Client: This site on a prevent-host-death family protein from Nocardiopsaceae mixes greasy leucines and valines with charged side chains and polar backbone groups. How does an antibody Fv cover the greasy parts while giving the polar ones partners?

Target sequence: MAVIRAEHVEELLRGAVPEPVLVVRRGAAEVVPKARLGDPEYRGALQVVSRQDLVDGEAAEDAAALARNLDATLSKLGG

Starting Fv: VH: QVQLVQSGAEVKKPGASVKVSCKAFGYNFNHSVMHWVRQAPGQGLEWVGWIIPNNGRTNYAQKFQGRVTMTRDTSISTAYMELSRLRSDDTAVYYCARHPFVPTDFDIWGQGTMVTVSS VL: DIQMTQSPSSVSASVGDRVTIACRASESIGNDLNWYQQRPGKAPQLLIYAASNLQSGVPSRFSGSGSGTDFTLTINSLQPEDFATYYCQQLEYGRVTFGGGTKLEIK

A model of the two together, with the target as the first chain:
Amino acid sequence: MAVIRAEHVEELLRGAVPEPVLVVRRGAAEVVPKARLGDPEYRGALQVVSRQDLVDGEAAEDAAALARNLDATLSKLGG
Amino acid sequence: QVQLVQSGAEVKKPGASVKVSCKAFGYNFNHSVMHWVRQAPGQGLEWVGWIIPNNGRTNYAQKFQGRVTMTRDTSISTAYMELSRLRSDDTAVYYCARHPFVPTDFDIWGQGTMVTVSS
Amino acid sequence: DIQMTQSPSSVSASVGDRVTIACRASESIGNDLNWYQQRPGKAPQLLIYAASNLQSGVPSRFSGSGSGTDFTLTINSLQPEDFATYYCQQLEYGRVTFGGGTKLEIK
Repeated sequence: MAVIRAEHVEELLRGAVPEPVLVVRRGAAEVVPKARLGDPEYRGALQVVSRQDLVDGEAAEDAAALARNLDATLSKLGG
Repeated sequence: QVQLVQSGAEVKKPGASVKVSCKAFGYNFNHSVMHWVRQAPGQGLEWVGWIIPNNGRTNYAQKFQGRVTMTRDTSISTAYMELSRLRSDDTAVYYCARHPFVPTDFDIWGQGTMVTVSS
Repeated sequence: DIQMTQSPSSVSASVGDRVTIACRASESIGNDLNWYQQRPGKAPQLLIYAASNLQSGVPSRFSGSGSGTDFTLTINSLQPEDFATYYCQQLEYGRVTFGGGTKLEIK
């Protein structure tokens, strides 16, 4: 089962979370506001990509394709 | 523009240590992986390891376990590779290469740092 | 670690020729196979990622194919700038391995 899925990317791109960052923590993906990344529960979480990173990279792929690419990279690194 | 700029050439004696730096420009240093790859004169490419700048996690090739330490300073977007107990067969060009999550794979390489180990 | 066997180690060819370079992994790596070009004295440059995708700016005469354990890089109609060394590379289980390289020389 993929860790990073289309709904995470959709939330990252178009969700209501302010300054969202996609993170992976305990084998689960989550979209969190940048302001919360300093909280104890996110200590050691892998920060994968922010909304701004996708804008700066001019990502044009649909959410499902982007999620597959991100998930593949995570898997190659050993999760 | 995106680029990686490495520190200058080093000459070391056997038994010493070397620390090579790689400064990132033009992209988010914290949202990618930094790999180190070396190439002895006339030889192929050899992976040394990677570091994830945002959390400091590392993974080293088995050959270098116990001799290599990779670190970073996120405030200056710089990655470091330190190799200890140098021997003559560590003579090589050492490259850093970024591995972004989007786009993927080793798309930008530093210019290389020549490390020469001789007595 | 996954071993990458690259063949041939060198090849002589003429401008206009078609060249095929092979890379074999010691176990299945799906399509997690990249190809790099390295000119003398320069850093490697990414040509192909995920076995068959051309990196931006790479001429269409380059192509990659294969999956699992057997992969090929094909260069159609060689140009003078293509004489270089080529490497395959895998990344699985958080660890990277390169093939031994193929030096492409002018005949």

Consultant: We can compare each variant with the parent sequence, meaning the best design up to that point. All structures and binding effects here are computed, not measured. H: and L: mark the antibody's heavy and light chains, each numbered sequentially, and residues without a prefix belong to the target.

Client: After the H:Asn54Ser mutation in CDR-H2, does binding go down?

Consultant: No, predicted binding goes up instead, by a large margin. H:Asn54 rests against Gln47 on a target strand and hydrogen-bonds to its backbone, and serine does both as well. The contacts alone therefore don't explain the gain, though the shorter side chain may make that bond with less crowding. H:Ser54 joins the parent sequence.

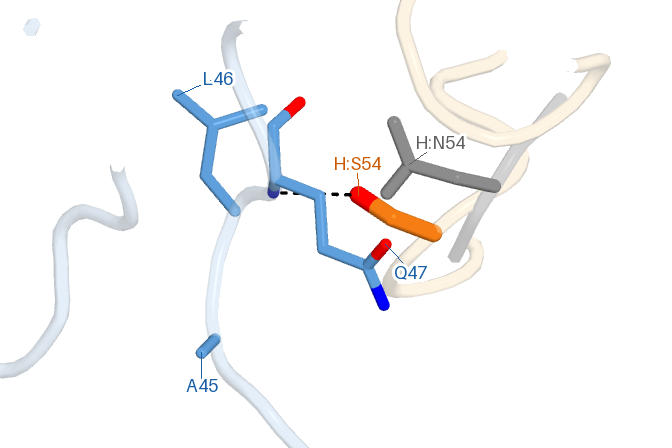
H:Asn54Ser is shown with the old side chain in gray, the new one in orange, and target residues Ala45, Leu46 and Gln47 in blue. Dashes in these pictures mark polar contacts in a single prediction; the text counts only contacts that most of the models share.

Client: What is the binding consequence of H:His31Thr in CDR-H1?

Consultant: None, by prediction. The histidine lies against Val21, Gln47 and Asp53 and hydrogen-bonds to the latter two. Threonine keeps the bond to Asp53 and lies along Gln47, Val48 and Val49, while H:Asn28 gains contact with Asp53 and H:Phe101 with Leu74. The gains and losses seem to cancel, and H:His31 stays.

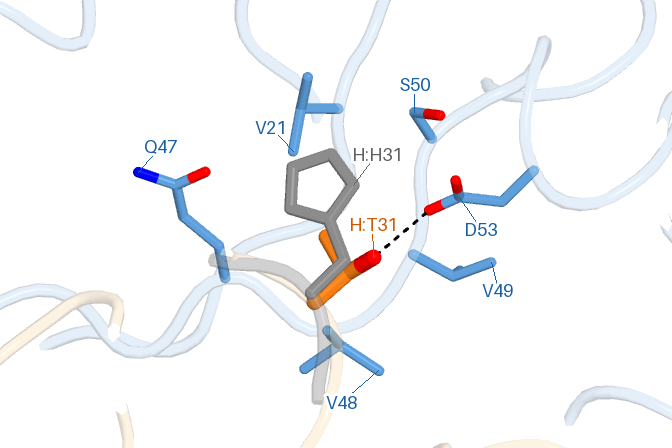
H:His31Thr is shown with target residues Val21, Gln47, Val48, Val49 and Asp53.

Client: Does binding survive H:Asn55Thr intact?

Consultant: Yes, it is modelled as intact, though no better. This CDR-H2 residue trades asparagine's contact with Gly44, in a target loop, for threonine's contact with Leu46. One small contact apparently serves as well as the other, so the parent sequence keeps H:Asn55.

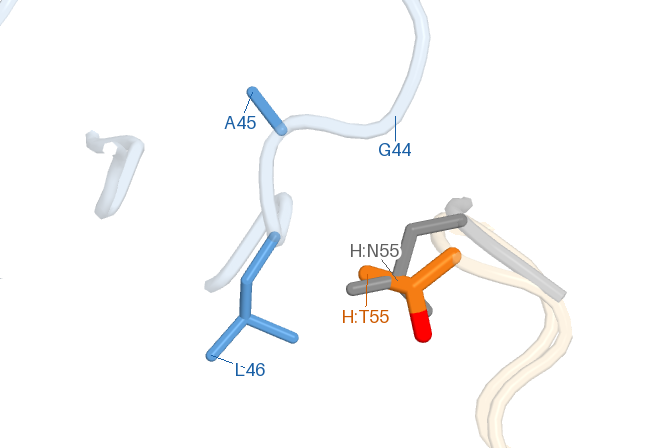
H:Asn55Thr is shown beside target residues Gly44, Ala45 and Leu46.

Client: Does H:Trp50Ala reduce how well the antibody holds on?

Consultant: Yes, the predicted hold is reduced. The tryptophan in CDR-H2 presses against Leu77 on a target helix, whereas alanine makes no lasting contact. In CDR-H3, H:Val102 also loses Leu70, although H:Pro103 picks up Asn69. A broad indole ring can shield a leucine from water, and a methyl group is probably too small for that job. H:Trp50 is retained.

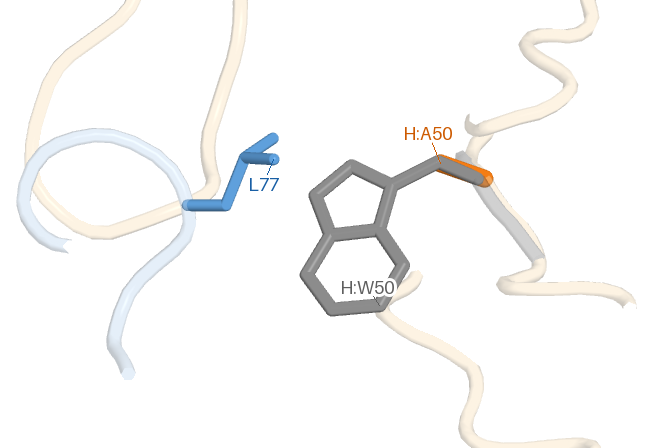
H:Trp50Ala is shown with target residue Leu77.

Client: Is the H:Arg57Ser variant a weaker or stronger partner?

Consultant: Neither, according to the predictions. The long CDR-H2 arginine hydrogen-bonds to the backbone of Leu77, and serine has no stable contact with the target. That bond may be worth little, since water competes for it and holding a flexible side chain still has a cost. The parent sequence is unchanged.

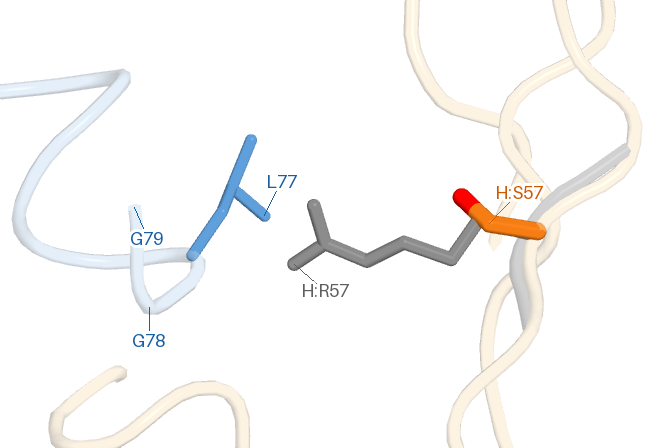
H:Arg57Ser is shown with target residues Leu77, Gly78 and Gly79.

Client: What would you expect H:His99Met in CDR-H3 to do to binding, if anything?

Consultant: I would expect it to strengthen binding. Histidine only grazes Thr73 and Leu77, while methionine settles against Leu77. H:Phe101 also gains a backbone hydrogen bond to Thr73 and H:Thr104 comes to rest on that residue, although H:Val33 loses contact with Leu77. A flexible, nonpolar side chain plausibly fits around the leucine better than a rigid, polar ring does. H:Met99 is carried forward.

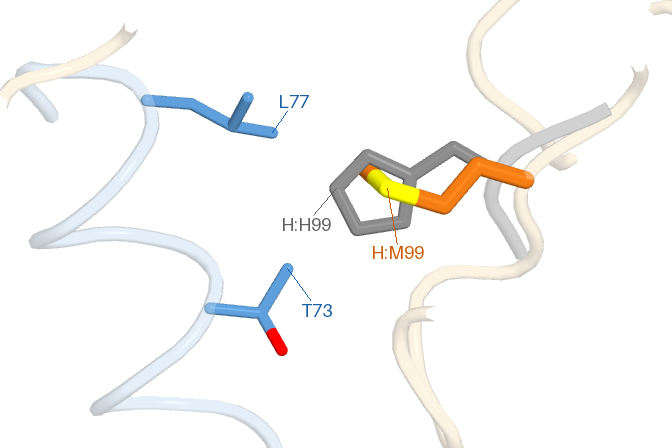
H:His99Met is shown with target residues Thr73 and Leu77.

Client: After L:Glu92Tyr in CDR-L3, does binding drop?

Consultant: No, computed binding stays level. Glutamate and tyrosine each just brush Lys76, and L:Asp32 no longer nestles against that lysine in the variant. Removing a negative charge near a lysine can be costly, but this glutamate seems too loosely engaged here for it to matter. L:Glu92 stays.

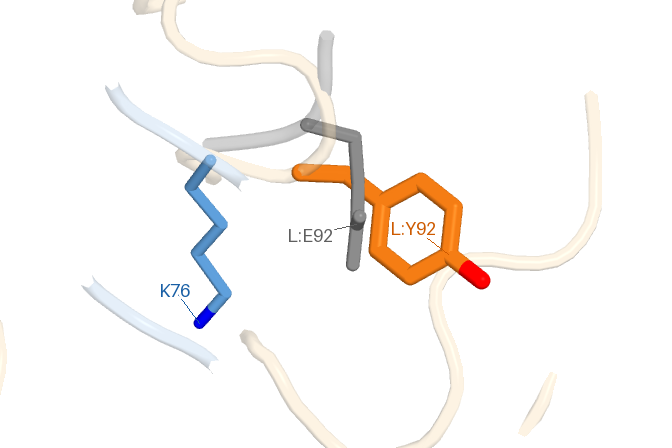
L:Glu92Tyr is shown with target residue Lys76.

Client: Give me a verdict on the effect of L:Leu91Phe, next door.

Consultant: Neutral, as modelled. Leucine leans on Lys76, while phenylalanine touches both Lys76 and Leu77 and adds a backbone hydrogen bond to Lys76. H:Val33 regains Leu77, but L:Asp32 loses its close packing with Lys76. The added contacts bring no clear net benefit, perhaps because accommodating the ring disturbs its neighbours. The parent sequence keeps L:Leu91.

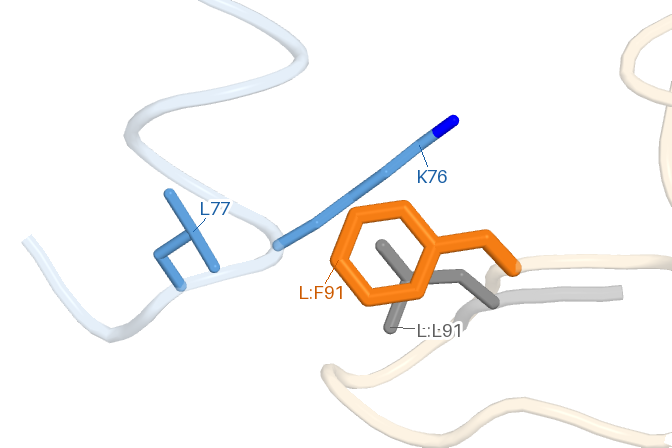
L:Leu91Phe is shown with target residues Lys76 and Leu77.

Client: Does binding come through H:Ser54Thr intact?

Consultant: No, it is predicted to weaken. Both residues touch Gln47, but threonine hydrogen-bonds to the backbone of Ala45 in place of Gln47. Its extra methyl group may steer the hydroxyl toward a less useful partner. Since asparagine reaches the Gln47 backbone and still does worse than serine, small size seems to matter along with the bond. H:Ser54 remains.

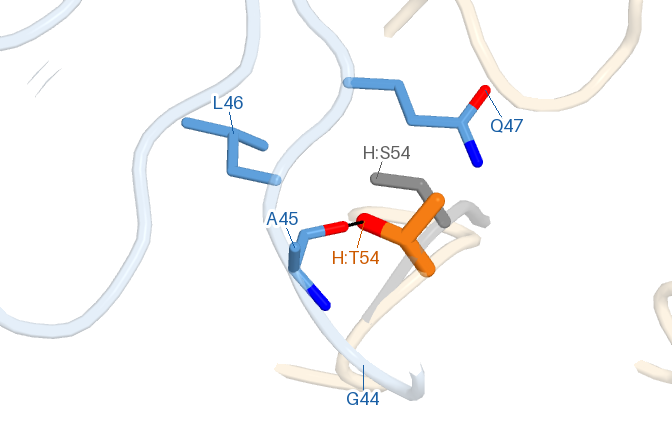
H:Ser54Thr is shown with target residues Gly44 through Gln47.

Client: Do H:Ser54Phe and H:Phe101Leu together loosen the hold on the target?

Consultant: Yes, the predicted hold is greatly reduced. In the parent sequence, H:Ser54 bonds to the Gln47 backbone, and H:Phe101 in CDR-H3 spans Leu46, Val48, Thr73 and Leu77. The variant cannot be placed reliably on the target, so its contacts are unknown. One mutation replaces a small hydroxyl with a bulky ring, and the other shrinks a side chain that bridges strand and helix. Either or both could be responsible, and neither is kept.

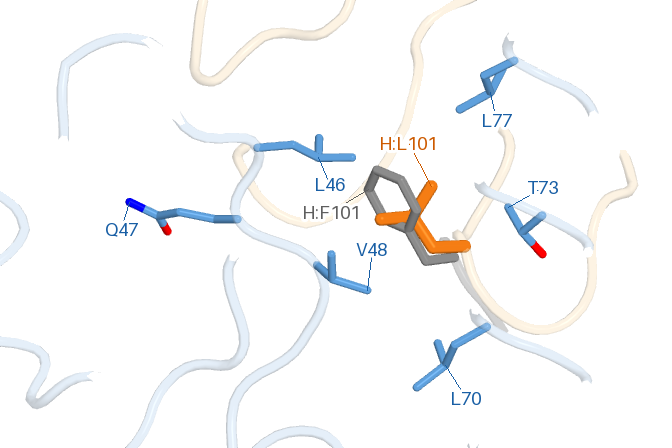
H:Phe101Leu is shown with target residues Leu46, Gln47, Val48, Leu70, Thr73 and Leu77.

Client: Does H:Ile52Trp in CDR-H2 make a weaker or stronger partner?

Consultant: Far weaker, it appears from the predictions. Isoleucine simply sits against Leu46. Tryptophan reaches Leu46, Leu74 and Leu77 and hydrogen-bonds to the Gln47 backbone, while H:His31 and H:Asn55 gain contacts too. However, H:Phe101 loses Leu46. These contacts don't readily explain so large a decline, but the big ring may wedge into space that H:Phe101 uses better. H:Ile52 stays.

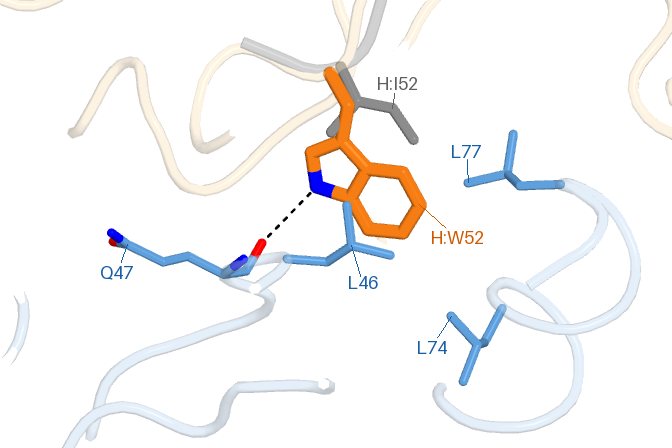
H:Ile52Trp is shown with target residues Leu46, Gln47, Leu74 and Leu77.

Client: What should I expect H:Asn30His to do to binding strength?

Consultant: Probably nothing, going by the computed result. This CDR-H1 asparagine only skims Gln47, and histidine lies more fully against it. Covering a little more of a polar side chain may offer little reward, and the parent sequence keeps H:Asn30.

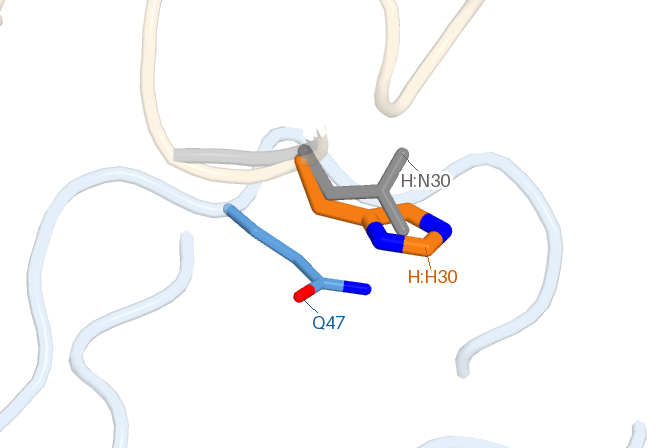
H:Asn30His is shown with target residue Gln47.

Client: Does binding fall after L:Leu33Val in CDR-L1?

Consultant: No, it is predicted to stay level. Neither residue makes a persistent contact with the target, and the antibody seems to tolerate the smaller hydrophobic side chain. The mutation is not carried forward.

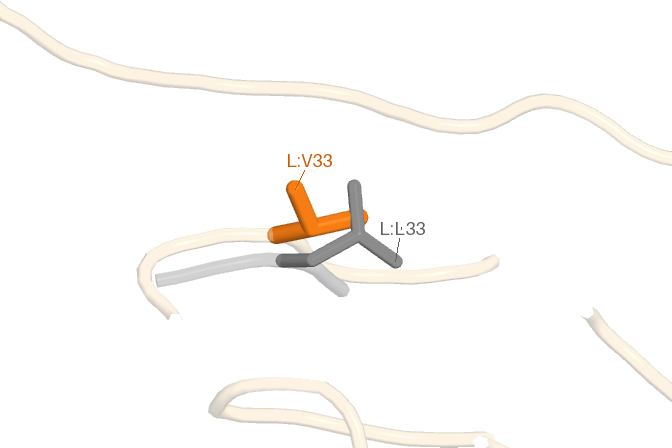
L:Leu33Val is shown with no target residue close enough to be drawn.

Client: What follows from combining H:Pro100Leu and H:Pro103Arg in CDR-H3?

Consultant: Improvement, by prediction. Neither proline has a stable target contact, nor does the new leucine, and the arginine only brushes Glu58 and Thr73. The larger changes lie elsewhere. L:Glu92 now rests against Lys76 and forms a salt bridge with it, while H:Phe101 and H:Thr104 lose their packing against Thr73 and H:Val102 leaves Leu70.

Proline restricts the backbone, so replacing two may let the loop settle differently and bring the light chain into better contact. Neither mutation appears alone, so neither can take the credit. Both enter the parent sequence.

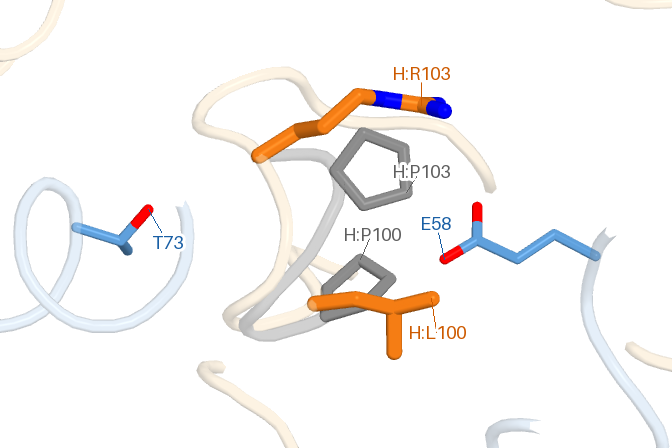
H:Pro100Leu and H:Pro103Arg are shown with target residues Glu58 and Thr73.

Client: Is the H:Arg57Gln variant weaker or stronger?

Consultant: Apparently neither, as modelled. Glutamine gives up the arginine's hydrogen bond to the Leu77 backbone and finds no lasting replacement. This matches the serine variant and supports the inference that the bond contributes little. H:Arg57 stays.

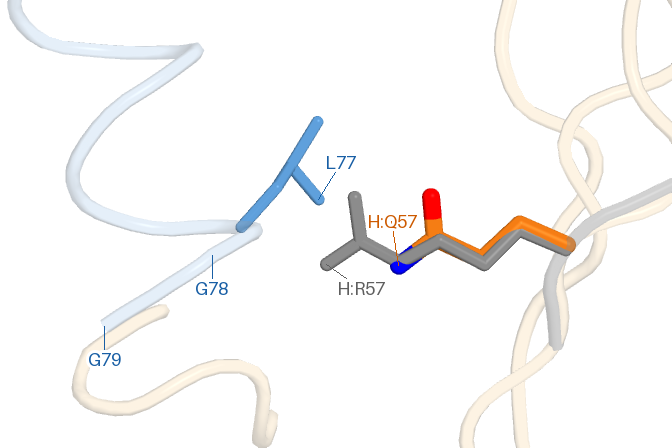
H:Arg57Gln is shown with target residues Leu77, Gly78 and Gly79.

Client: Which design ranks highest overall?

Consultant: The one carrying H:Asn54Ser, H:His99Met, H:Pro100Leu and H:Pro103Arg. Its predicted binding is far better than that of the starting Fv, and its interface is modelled with confidence.

Its sequence is: VH: QVQLVQSGAEVKKPGASVKVSCKAFGYNFNHSVMHWVRQAPGQGLEWVGWIIPSNGRTNYAQKFQGRVTMTRDTSISTAYMELSRLRSDDTAVYYCARMLFVRTDFDIWGQGTMVTVSS VL: DIQMTQSPSSVSASVGDRVTIACRASESIGNDLNWYQQRPGKAPQLLIYAASNLQSGVPSRFSGSGSGTDFTLTINSLQPEDFATYYCQQLEYGRVTFGGGTKLEIK

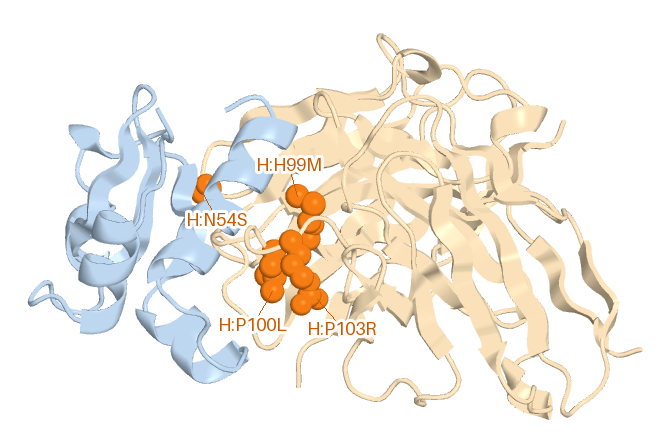
The whole final complex is shown with the target in pale blue, the antibody in pale orange, and side chains that differ from the start as orange spheres.

Client: So what does this target want from a binder?

Consultant: The predictions favor a hydrophobic cluster around Leu77, with a broad aromatic ring at H:50 and a flexible, nonpolar side chain at H:99. H:Phe101 links that cluster to Leu46 and Val48, though no variant isolates its contribution. Against Leu46, they favor a moderately sized aliphatic residue at H:52.

On the polar side, they favor a small serine at H:54 that bonds to the Gln47 backbone, while histidine or threonine at H:31 can partner Asp53. The best design also meets Lys76 with salt bridges from L:Asp32 and L:Glu92 and a backbone hydrogen bond from L:Gly94, and has the leucine and arginine pair in place of the CDR-H3 prolines. H:30, H:55, H:57, L:33 and L:91 tolerate the substitutions seen here without benefit.

The predictions argue against cutting H:50 down to alanine, enlarging H:52 to tryptophan, or putting a larger or branched residue at H:54. At this site, they favor side chains that fit their space over ones that merely touch more of the target.